Interviewer: What is the target?

Designer: It is small nuclear ribonucleoprotein Sm D2 from Brassicales, a core spliceosomal protein. The site is a face of its strands with adjoining loops.

Interviewer: The target sequence is: MSVKNNTQVLINCRNNRKLLGRVRAFDRHCNMVLENVREMWTEVPKTGKGKKKALPVNRDRFISKMFLRGDSVIIVLRNPK

The starting minibinder, of 76 residues, is: PRKLAEREIGGFLVEAYLLDSGNIEIVLRPIDPSSNLPIDFEVDSAELLRAFLRIMLEGYPDEAEEFIEEVLRRAQ

Modelled complex:
Amino acid sequence: MSVKNNTQVLINCRNNRKLLGRVRAFDRHCNMVLENVREMWTEVPKTGKGKKKALPVNRDRFISKMFLRGDSVIIVLRNPK
Amino acid sequence: PRKLAEREIGGFLVEAYLLDSGNIEIVLRPIDPSSNLPIDFEVDSAELLRAFLRIMLEGYPDEAEEFIEEVLRRAQ
């Protein structure tokens, strides 16, 4: 898989994490160097109280640069823009 | 760009637009301000549209499928 500069990708990872960022480098095993990554996930607060479980909370954090092992990747979607 | 649909799903206001290119742009705007930035993603096929929304709205599959069908119907 080849990715052009400025191509944004959405990566669905194990542990219910989603990564939105740019691919700087990748290999045929989907190991990747990503930059300007917005990591997103949901959490249900662990209160143990209340009638229904607490509503999921959308969480995120910014990671300027990261390495992603290919075995953590479920799906990669490429923004054609 | 022409707005095709919008709906509140899973803490997002989900919007779809038909771009001049013929592609569809999806925007997910958090209703809860825990994240101020919308998520936007361009798709160039029905299959990519389905894959993107099924991933992003995985906790709400029925609502996601209804939105997908509406978007594809209106994109014709």

How do they meet?

Designer: The binder's fourth strand and first helix cover a hydrophobic patch around target Leu10, Leu20 and Leu77, bordered by Lys18, Arg38 and Lys81. All structures and binding outcomes here are computed, not measured.

Interviewer: How does M56L/E58K/A64V fare?

Designer: It badly underperforms the start in silico, with no reliable pose. Binder Met56 originally touches target Leu10 and Lys18, and binder Glu58 pairs with that lysine, while Ala64 has no steady contact. Reversing the charge may repel Lys18, but that mutation isn't isolated.

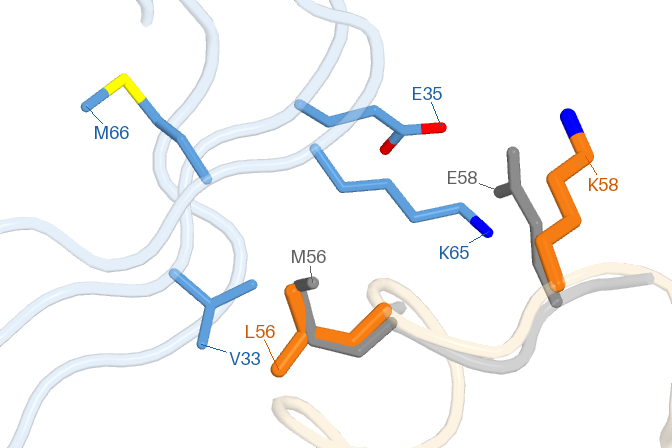
M56L/E58K is shown with target Val33, Glu35, Lys65 and Met66, with old side chains gray, new ones orange and target residues blue. Here and below, any dashes link polar atoms that lie close in one sampled model; the text follows the consensus of the predictions, so the two can differ.

Interviewer: What about F52Y?

Designer: This mutant also falls far below the start in silico. Binder Phe52 rests on target Leu10, whereas tyrosine leaves the docking uncertain. Its hydroxyl may be costly to bury against a nonpolar surface.

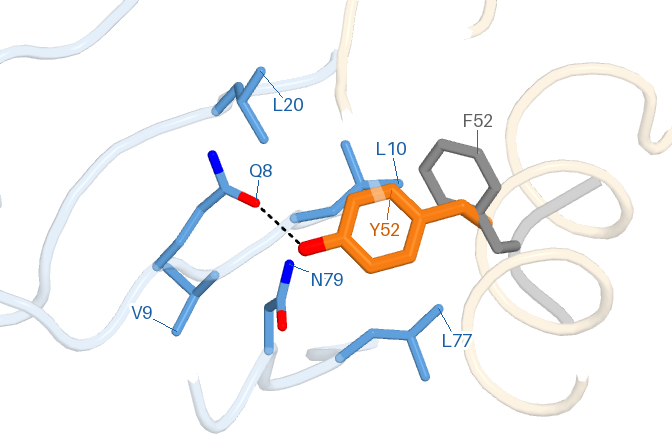
F52Y is shown with target Leu10, Leu20 and Leu77.

Interviewer: And S34T/L37Q/D44L?

Designer: In silico it underperforms heavily, and its placement is unclear. In the start, binder Leu37 makes a backbone hydrogen bond to target Arg38, binder Asp44 touches target Pro80, and Ser34 has no steady partner. Altered loop shapes could be responsible.

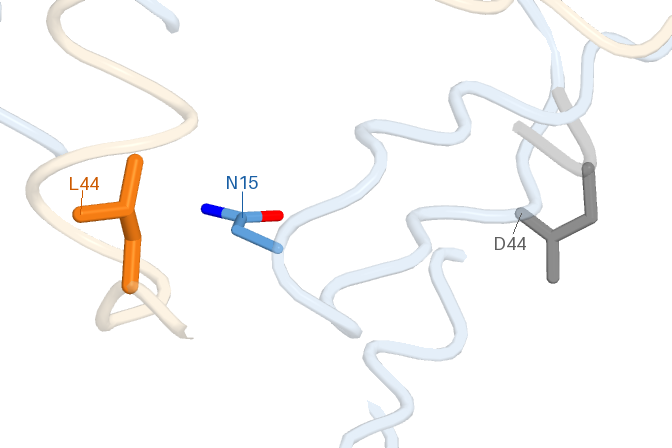
D44L is shown with target Asn15.

Interviewer: What does F41W do?

Designer: It outperforms the start by a wide margin in silico and becomes the current lead. On the binder's fourth strand, tryptophan keeps phenylalanine's contacts with target Leu10, Leu20, Leu77 and Asn79, adding Gln8, Val9 and Arg78. The larger ring plausibly covers the patch more fully. Binder Ile39 also gains target Arg38, while binder Met56 loses Lys18.

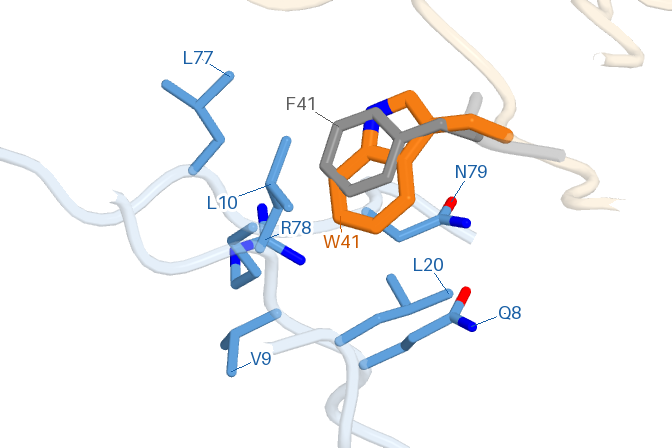
F41W is shown with target Gln8, Val9, Leu10 and Arg78.

Interviewer: And adding L48F?

Designer: That greatly underperforms the current lead in silico. Leu48, on the binder's first helix, fits against target Leu77 and Pro80. Phenylalanine yields no dependable pose, perhaps because its rigid ring crowds that space.

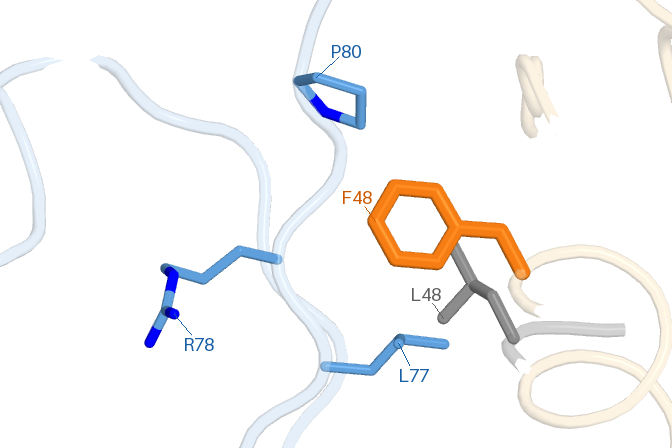
L48F is shown with target Leu77, Arg78 and Pro80.

Interviewer: How about N23S/P38E/W41F?

Designer: It underperforms sharply in silico. Binder Phe41 gives up target Gln8 and Val9, and binder positions 37 and 38 lose their backbone hydrogen bonds to target Arg38, although Leu37 now lies against Arg38 and Asp60. Binder position 23 has no steady contact either way.

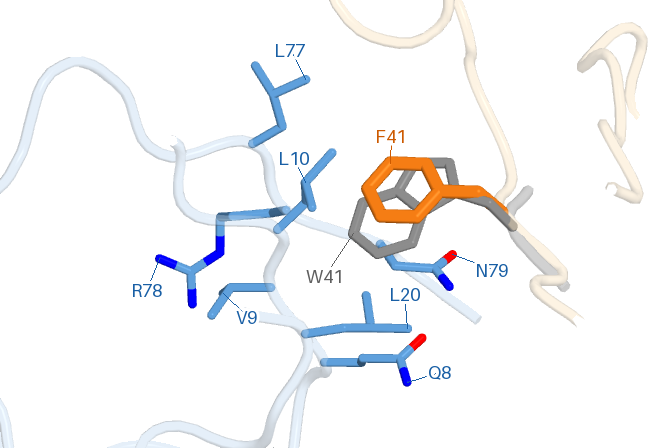
W41F is shown with target Gln8, Val9, Leu10 and Leu77.

Interviewer: And P38E/W41F/L48K?

Designer: This mutant outperforms the F41W design in silico and becomes the current lead. Phe41 again covers less, Glu38 has no steady partner, and Lys48 only grazes target Leu77. Binder Leu37 trades its backbone bond to target Arg38 for packing, while binder Ile39 and Asp44 lose target Arg38 and Pro80, respectively. However, binder Glu25 gains a salt bridge to target Lys81, and binder Asn36 a hydrogen bond to Arg38.

Those polar links may offset the losses. The previous mutant shares P38E/W41F, so the difference lies in gaining Lys48, keeping Asn23, or both.

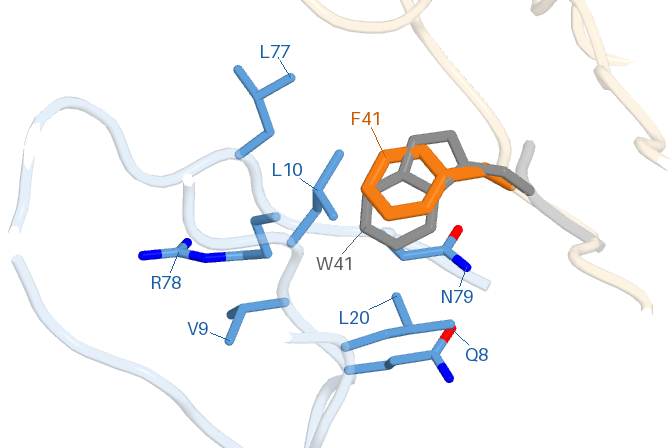
W41F is shown with target Leu10, Leu20, Leu77 and Asn79.

Interviewer: What happens with F41H?

Designer: It underperforms the current lead severely in silico, with no trustworthy pose. Binder Phe41 sits among target Leu10, Leu20 and Leu77, and histidine is probably too small and polar to replace it there.

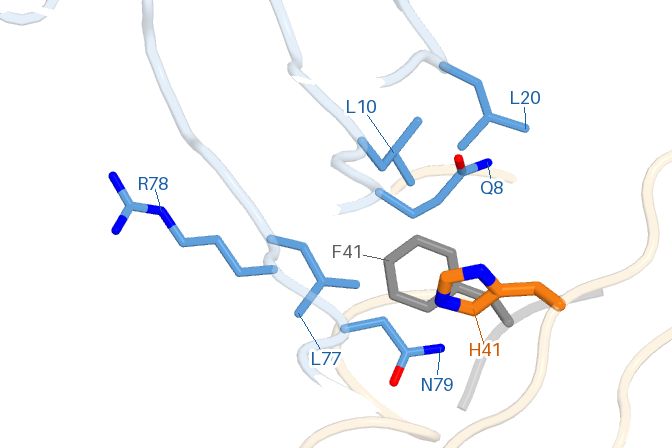
F41H is shown with target Leu10, Leu20 and Leu77.

Interviewer: And L37I/E38I/M56L?

Designer: The computed result is far worse, and the docking uncertain. Binder Leu37 normally contacts target Arg38, Met40 and Asp60, binder Met56 spans target Leu10, Lys18 and Met40, and Glu38 has no steady partner. Changed branching might spoil the fit despite preserving hydrophobicity.

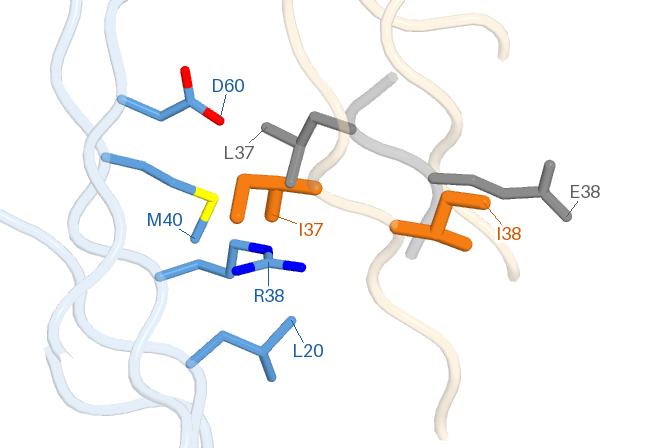
L37I/E38I is shown with target Leu20, Arg38, Met40 and Asp60.

Interviewer: What of F12D/L37S/D40Q?

Designer: It strongly underperforms in silico. All three positions disengage: binder 12 from target Asn58, binder 37 from target Arg38, Met40 and Asp60, and binder 40 from its backbone bond to target Asn79 and salt bridge to Lys81. Binder Glu42 loses Lys81 too. Contacts around the central patch apparently matter, at least collectively.

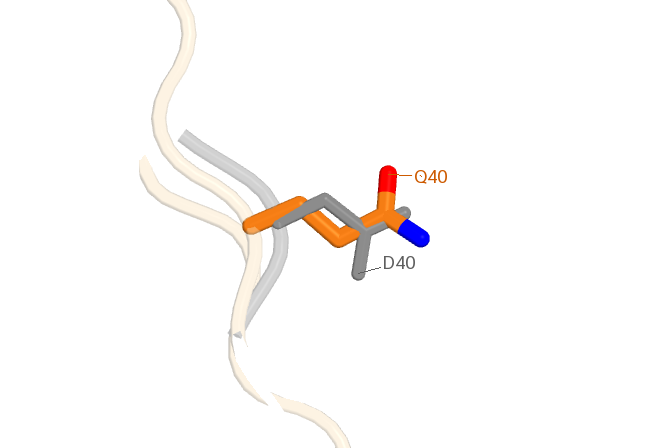
The binder's D40Q mutation is shown in close-up.

Interviewer: How does D40L/F41S/K48W compare?

Designer: In silico it trails the current lead by a long way, without a settled pose. Leucine cannot reproduce binder Asp40's salt bridge to target Lys81, serine removes the central ring, and tryptophan adds bulk near target Leu77. Any of these could contribute.

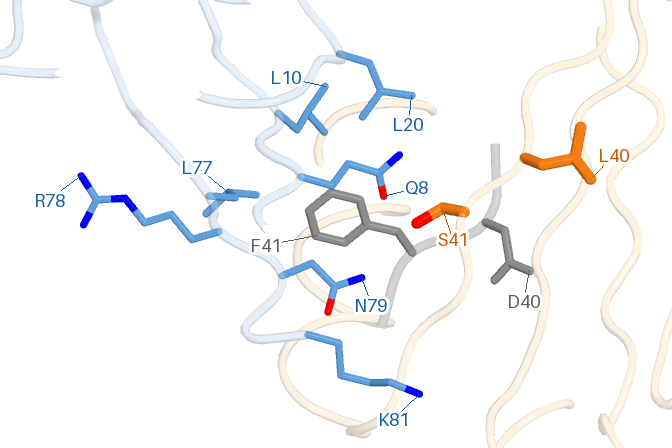
D40L/F41S is shown with target Leu10, Leu77, Asn79 and Lys81.

Interviewer: And L37E/A51L/I55V?

Designer: This one underperforms greatly in silico and cannot be placed reliably. On the binder's helix, Ala51 meets target Leu77, and Ile55 reaches target Leu10, Asn12, Lys18 and Ile75. Enlarging one and shortening the other may disturb that fit, while binder Glu37 could repel target Asp60.

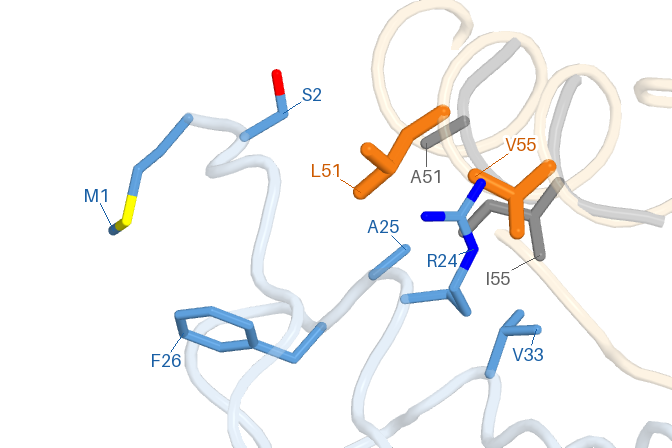
A51L/I55V is shown with target Arg24, Ala25, Phe26 and Val33.

Interviewer: What about F12T/F41H/F52Y?

Designer: It lands far below the current lead in silico, with no convincing pose. The replaced binder phenylalanines contact target Asn58, the leucine patch and Leu10, respectively. F41H and F52Y each underperform alone, so this says little about F12T.

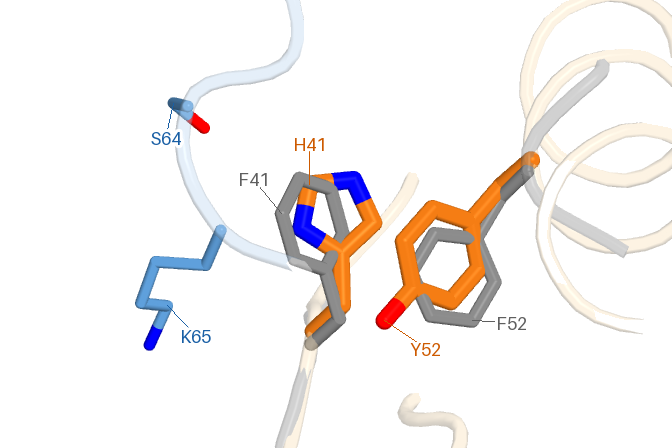
F41H/F52Y is shown with target Ser64 and Lys65.

Interviewer: And L37G/K48E/F52Y?

Designer: It underperforms markedly in silico, leaving the docking unresolved. Glycine removes the binder side chain lying against target Arg38, Met40 and Asp60, and position 48 reverses charge near target Leu77. Tyrosine facing target Leu10 is again a suspect, though not isolated here.

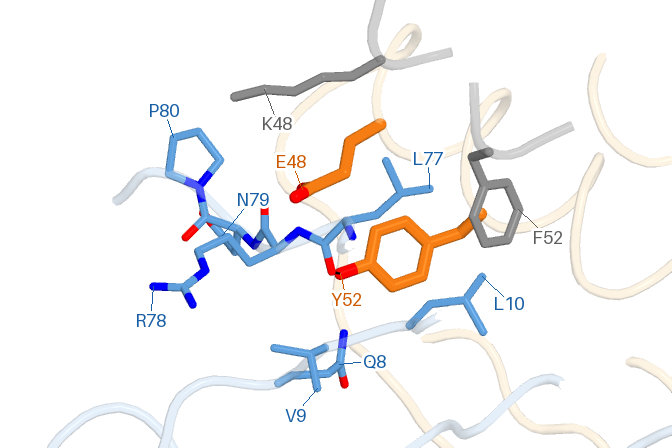
K48E/F52Y is shown with target Leu10, Leu77 and Pro80.

Interviewer: How does I39V/D40E/F41Y do?

Designer: By a large margin, it underperforms in silico. Binder Tyr41 hydrogen-bonds to the backbone of target Leu77 and Asn79, but the pose shifts. Binder Val39 only brushes target Leu20 and Met40, Glu40 loses Asp40's links to target Asn79 and Lys81, and the bonds from binder Glu25 and Asn36 disappear. The new bonds seemingly cannot repay those losses.

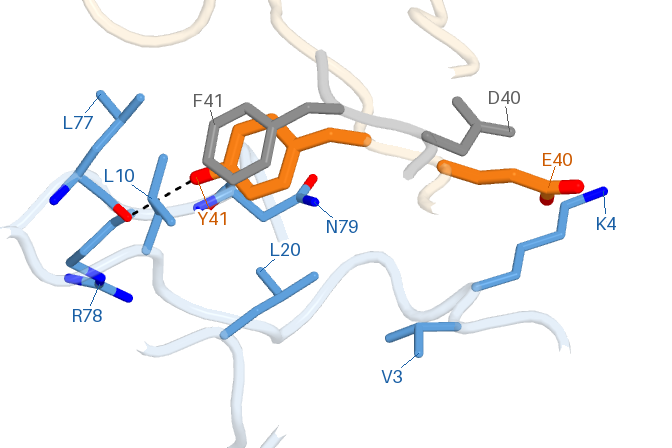
D40E/F41Y is shown with target Leu10, Leu20, Leu77 and Asn79.

Interviewer: What does M56F do?

Designer: It underperforms substantially in silico. Binder Phe56 touches target Leu10, Lys18 and Met40, just as methionine does, while binder Asn36 loses its bond to target Arg38. The contacts don't fully explain so large a drop.

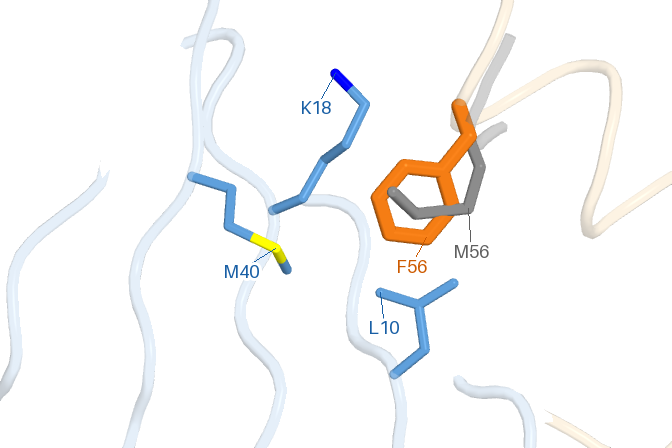
M56F is shown with target Leu10, Lys18 and Met40.

Interviewer: And L37A/I39V/F41D?

Designer: Its modelled outcome is far worse than the current lead's. Binder Asp41 hydrogen-bonds to target Asn79 but leaves the leucines, and Val39 scarcely reaches the target. The pose shifts, bringing binder Ala37 against target Asn58, Arg59 and Asp60. Despite new loop contacts, binder Glu25, Asn36 and Asp40 lose polar links. A charge probably suits the hydrophobic patch poorly.

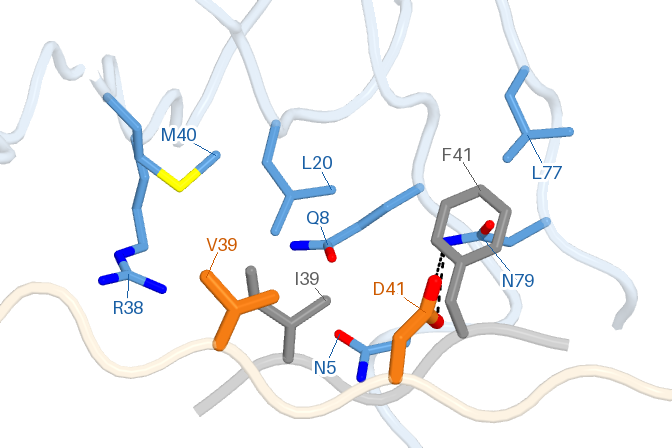
I39V/F41D is shown with target Leu20, Arg38, Met40 and Asn79.

Interviewer: Which design is best overall?

Designer: The P38E/W41F/L48K mutant, which far outperforms the start in silico. Since W41F restores the original residue, its net change is P38E/L48K.

Its sequence is: PRKLAEREIGGFLVEAYLLDSGNIEIVLRPIDPSSNLEIDFEVDSAEKLRAFLRIMLEGYPDEAEEFIEEVLRRAQ

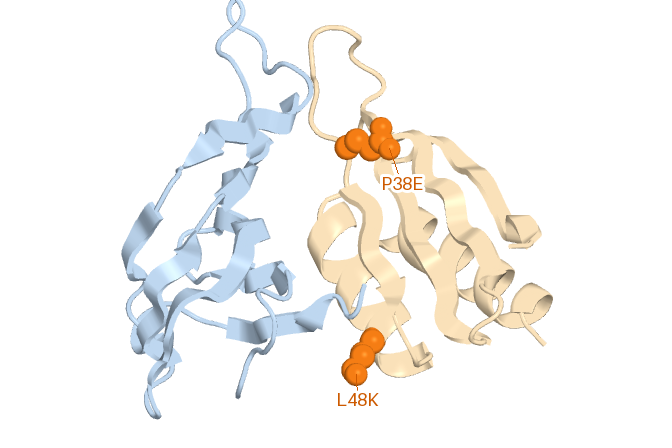
The final complex shows the target in pale blue, the binder in pale orange and the P38E/L48K side chains as orange spheres.

Interviewer: What does this target want from a binder?

Designer: The predictions favor a hydrophobic aromatic ring at binder position 41, over target Leu10, Leu20 and Leu77. Tryptophan does better in the starting background, and phenylalanine serves in the best design. Around it, they favor keeping the binder's nonpolar Leu37, Ile39, Ala51, Phe52, Ile55 and Met56, with Phe12 against target Asn58. Of these, only positions 52 and 56 are probed by single mutations.

At the rim, the favored design pairs binder Glu25 and Asp40 with target Lys81, binder Glu58 with target Lys18, and binder Asn36 with target Arg38. Binder Asp40 and Glu42 add backbone hydrogen bonds to target Asn79.

The predictions argue against histidine at 41, tyrosine at 52, and phenylalanine at 48 or 56. Less directly, the combined mutants warn against serine or aspartate at 41 and against removing the binder's acidic partners for the target's lysines.